Design review of a minibinder against a bacterial HNH nuclease domain-containing protein

The binder covered a mixed surface on its target, a bacterial HNH nuclease domain-containing protein: a stretch of strands and loops presenting tryptophan, proline and alanine, bordered by helices rich in arginine. The structures were all modeled, so every effect on binding described here is a prediction, not a measurement.

Target sequence: MGGRRRLDEEGLALLDGAVADAATVARRERKIVRVAGSECWWWTGAISGKGHGRFWFAPDRVIVAHRFGFAQVHGVEALAATEVLGHRCDNPLCQRVHPEHVVASTYVENRREWAVRRALTGSPLGDPRGARRRALELRNMAREDPQLVAADLRRLRRIFGEQLPLW

Starting binder, 87 residues: YGEDDYDLGKKTEEDLEIAKRRMRERQREFVSEYGSQFDKYFDALLSELDRAFAAIGPSPSSDSKEDRVNNIDDLVDDFVEYVAEQR

At the start, the binder's third helix laid L75, F79 and Y82 across target A46, W56, A58 and P59, while its acidic residues paired with target R27, K31, R133, R139 and R143. The second helix also touched target W56, and the binder's N-terminal loop reached target R4, K50 and V84. Mutations below are all in the binder, and each mutant was compared with the baseline, meaning the best design up to that point.

Y82I, in the third helix, came out far behind in the prediction. The tyrosine had rested against target R27, A58 and P59, whereas the mutant could not be placed reliably on the target, leaving no new contacts to read. Isoleucine branches right beside the backbone, which may have suited this helical position poorly. The starting design remained the baseline.

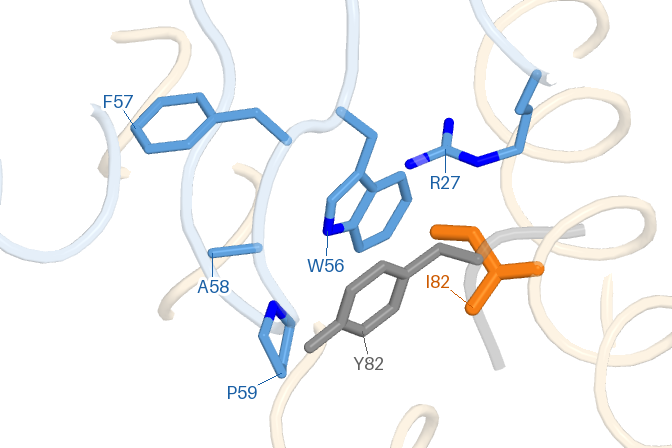
Y82I near target R27, W56, A58 and P59, with the old side chain gray, the new one orange and target residues blue. These views use one predicted model apiece and draw its polar contacts as dashes; a bond that most other predictions lack is treated as absent in the text.

D74L, also in the third helix, came out ahead in the prediction. The aspartate had touched target A46 and formed salt bridges with R139 and R143; leucine lay against all three and G45 as well. Binder N71 gained contact with target A46 and a hydrogen bond to R139, and binder L75 settled against target W56. Burying a carboxylate beside the target's glycine and alanine may have cost more than the salt bridges returned. D74L was carried forward.

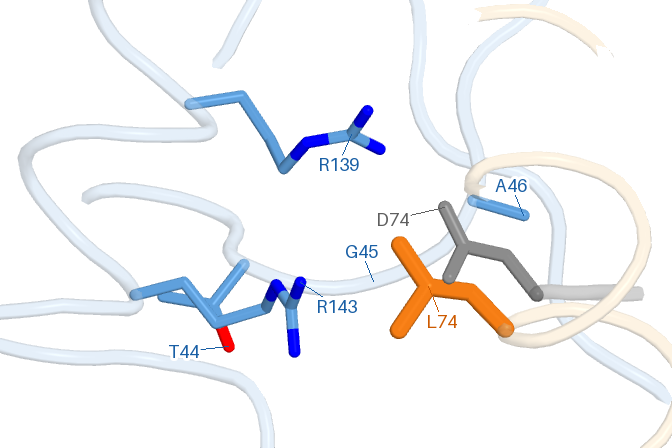
D74L beside target G45, A46, R139 and R143.

With Y6L, in the N-terminal loop, the prediction was level with the baseline. The tyrosine had only grazed target G3, and leucine met target V62 in a shifted pose. Binder E3 gained a salt bridge to target R67 while binder A52 left target W56, possibly an even trade. The mutation was not kept.

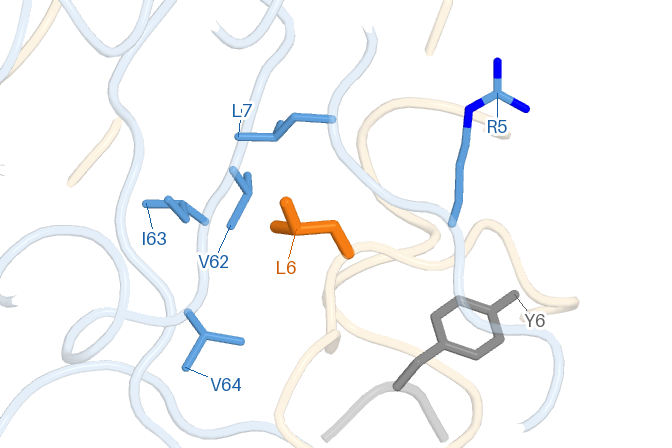
Y6L near target R5, V62, I63 and V64, with the old binder laid onto the new pose.

K10L, further along that loop, put the design far ahead in the prediction. Neither lysine nor leucine held a lasting contact with the target, so the gain has no direct explanation. The pose moved, and backbone hydrogen bonds appeared from binder G2, D4 and D5 to target K50, R54 and R4, respectively. Binder A52 and P60 lost their contacts with target W56 and R132, and binder E48 escaped the like charge of target D60. Removing a positive charge may have helped the loop settle on this basic surface. The baseline became D74L+K10L.

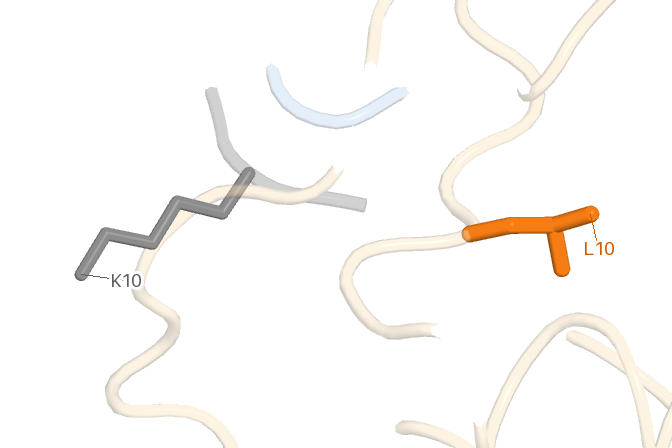
K10L with the old binder laid onto the new pose and no target residue near enough to draw.

Y82L left the prediction essentially unchanged and was set aside. Like the tyrosine, leucine touched target R27, A58 and P59, though it exchanged F57 for W56, and some contacts of the binder's N-terminal loop rearranged. An aromatic ring therefore seemed dispensable here. The contrast with isoleucine fits leucine's greater ease in a helix, although the two were tested on different baselines.

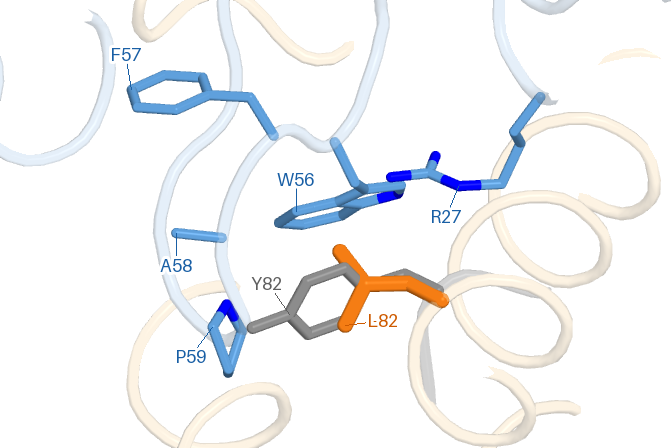
Y82L among target R27, W56, F57, A58 and P59.

In the second helix, L45G came out ahead in the prediction. Leucine had leaned on target W56, whereas glycine made a backbone-to-backbone hydrogen bond with target P59. Glycine usually costs helix stability, but losing the side chain may have let the two backbones approach. The gain came despite losses elsewhere, including the contact between binder Y82 and target R27. The baseline became D74L+K10L+L45G.

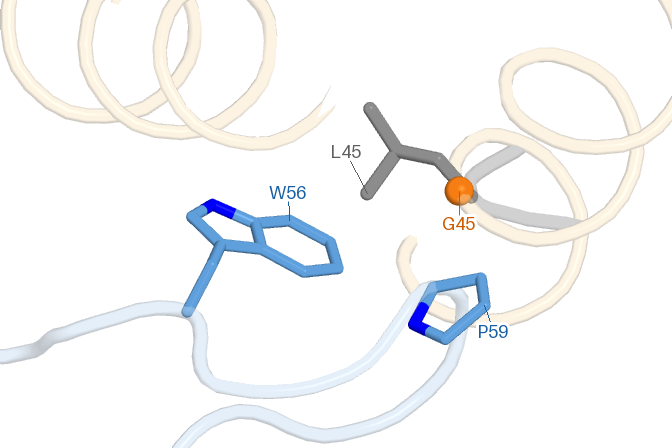
L45G next to target W56 and P59.

S64Q, in the loop before the third helix, came out neither ahead nor behind in the prediction. Serine had just brushed target R133, and glutamine found no regular partner, although binder D5 picked up a contact with target R5. The position appeared to contribute little, and serine stayed.

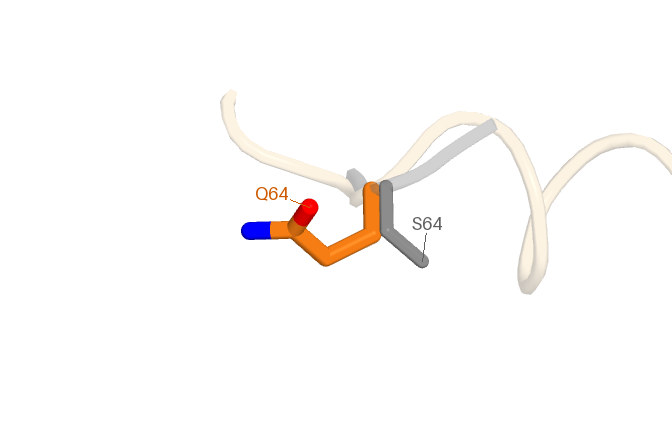
S64Q, with no target residue close enough to be drawn.

The prediction for L74A was about even with the baseline. Alanine still sat against target G45 and A46 but no longer reached R139 and R143. Binder N70 gained a hydrogen bond to target R139, and binder Y82 regained target R27. This suggests that the earlier benefit at position 74 came more from replacing aspartate with something nonpolar than from leucine's bulk. Leucine was retained.

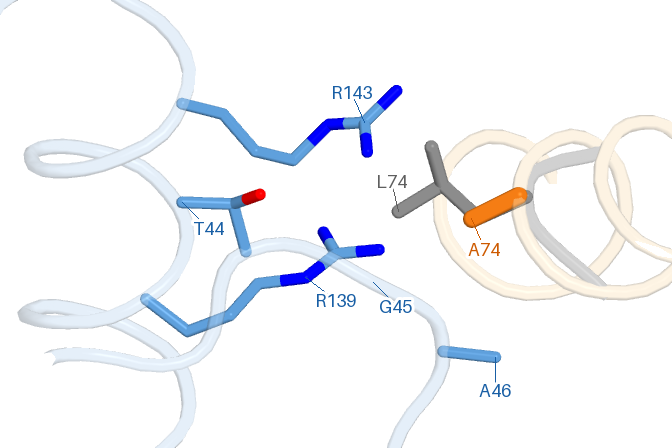
L74A facing target G45, A46, R139 and R143.

D4V, in the N-terminal loop, made no clear difference to the prediction and was dropped. The aspartate had touched target G3 and made a backbone hydrogen bond to R54, while valine lay against target R5 instead. The loop apparently could swap one modest contact for another.

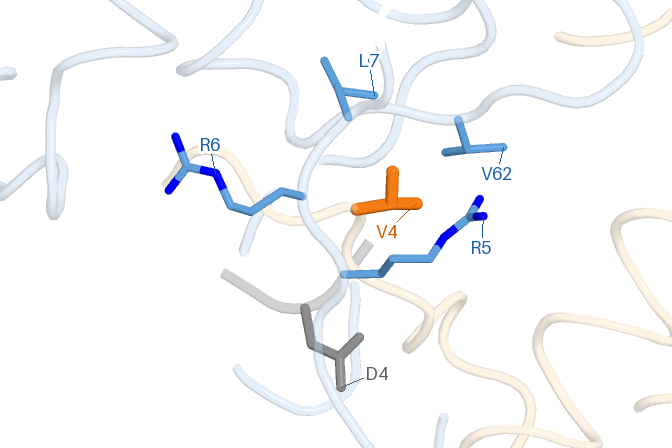
D4V near target R5, R6, L7 and V62, with the old binder laid onto the new pose.

Y82R finished level in the prediction. Arginine kept the tyrosine's contacts with target A58 and P59, lost F57, and lay against R27 despite their shared positive charge. Binder D67 also lost its salt bridge to target R133. Arginine's long aliphatic stem, which like leucine has no branch at the beta carbon, plausibly supplied enough packing. The baseline kept its tyrosine.

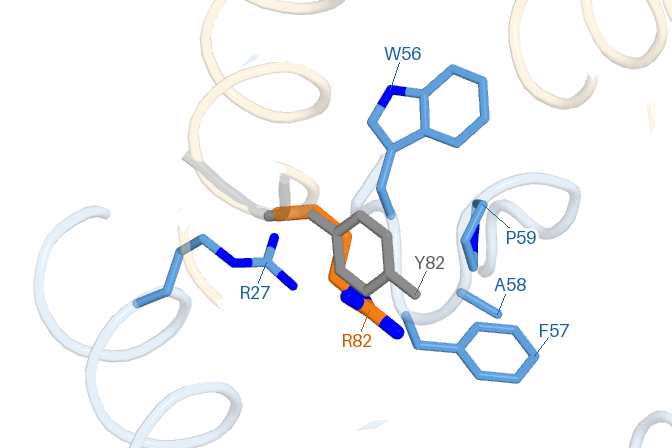
Y82R alongside target R27, F57, A58 and P59.

For A44M, in the second helix, the predicted result was a near tie. Alanine had touched target P59, and methionine extended to D60 too, while binder D5 gained contacts along target R4, R5 and R6. There was evidently room for a longer side chain, but filling it brought no clear benefit, and the mutation was not adopted.

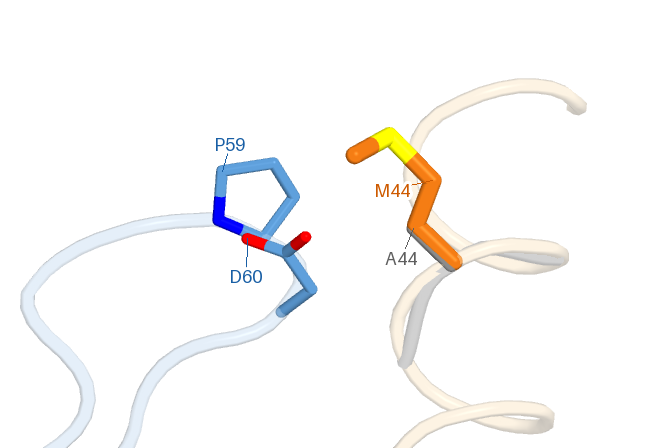
A44M beside target P59 and D60.

Y6D came out on a par with the baseline in the prediction. In this pose the tyrosine had both packed against and hydrogen-bonded to target R5, whereas aspartate made no persistent contact. Binder S62 gained a backbone hydrogen bond to target R133. As with Y6L, the ring seemed unnecessary, though it stayed in the baseline.

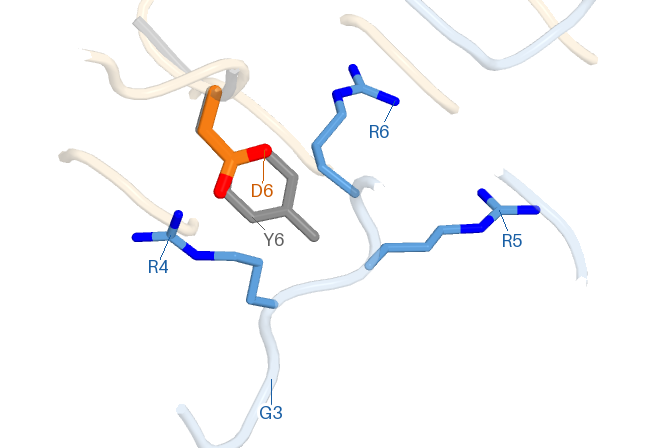
Y6D near target G3, R4, R5 and R6.

D67N, early in the third helix, did not appreciably move the prediction. Asparagine preserved the contact with target L136 and traded the salt bridge to R133 for a hydrogen bond to N140. The N-termini of the two chains also made new contacts. One polar interaction may have substituted for another, and aspartate was retained.

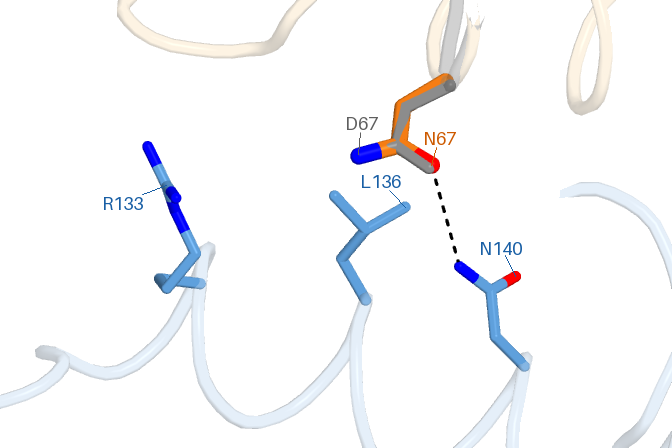
D67N with target R133, L136 and N140.

The L8V mutant roughly matched the baseline in the prediction and was not carried forward. Both side chains at this loop position rested on target V62, and binder S62 gained a backbone hydrogen bond to target R133. The smaller hydrophobic residue appeared sufficient.

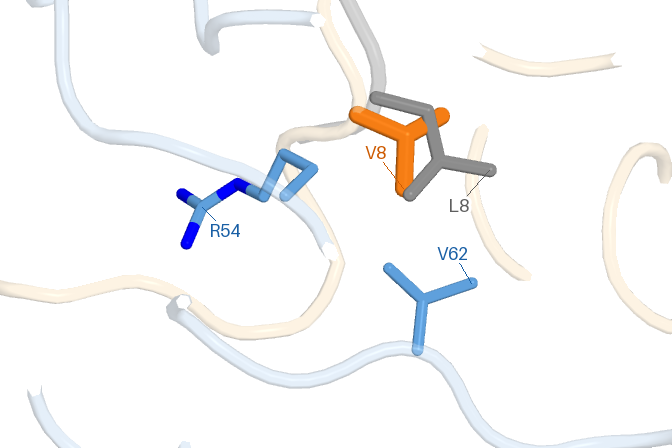
L8V next to target R54 and V62.

A55V, in the second helix, came out even in the prediction. Alanine had lacked a stable partner, while valine touched target R4 and made a backbone hydrogen bond to it. Binder D4 added a salt bridge to the same arginine. Contacts with the target's N-terminal loop may be worth little if that segment is mobile. Alanine stayed.

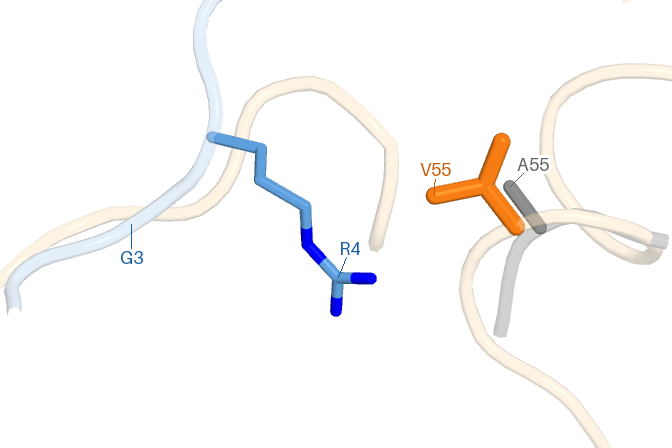
A55V close to target G3 and R4.

With D7S, in the N-terminal loop, the prediction held steady. Serine kept the backbone hydrogen bond to target R54 but gave up the aspartate's contact with S48 and hydrogen bond to the G49 backbone. New hydrogen bonds from binder D5 and Y6 to target R54 and R5 may have compensated. The mutation was not kept.

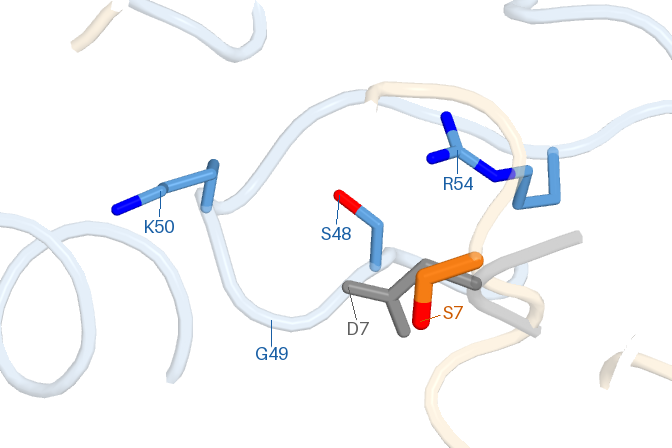
D7S beside target S48, G49, K50 and R54.

The best design overall was D74L+K10L+L45G, which came out far ahead of the start in the prediction and had a confidently modeled interface.

Final binder: YGEDDYDLGLKTEEDLEIAKRRMRERQREFVSEYGSQFDKYFDAGLSELDRAFAAIGPSPSSDSKEDRVNNIDLLVDDFVEYVAEQR

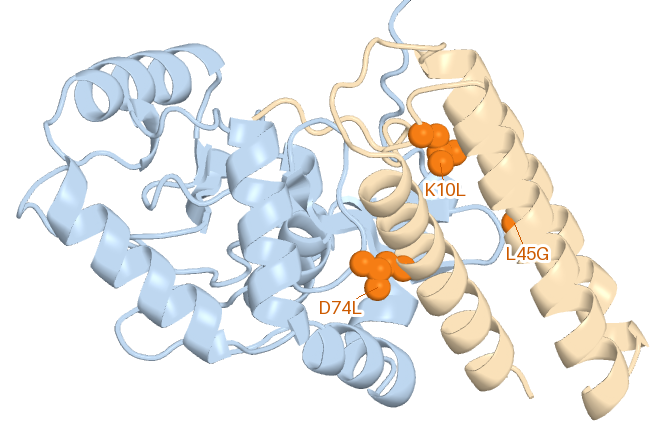
The final complex, with the target pale blue, the binder pale orange and the side chains that differ from the start as orange spheres.

The predictions favored a binder whose third helix laid nonpolar residues over the target's central patch: L74 and L75 at target A46, L75 and F79 at target W56, and F79 and Y82 at target P59. Acidic residues surrounded this core, with binder D78, E81 and E85 engaging the target's R27 and K31 patch, and binder D63 and D67 its R132 and R133 patch. Of these binder positions, only 67, 74 and 82 were varied, so the roles of the others rest on modeled contacts alone.

Position 74 did best with a nonpolar side chain, small or large, and position 67 accepted aspartate or asparagine. Glycine was favored over leucine at 45, close to target P59, and leucine over lysine at 10, despite its lack of steady contact. Position 82 tolerated tyrosine, leucine or arginine. The predictions argued against beta-branched isoleucine at 82 and against aspartate at 74, even with arginines in reach, and they gave no clear reward for the side-chain changes that added contacts with the target's N-terminal loop.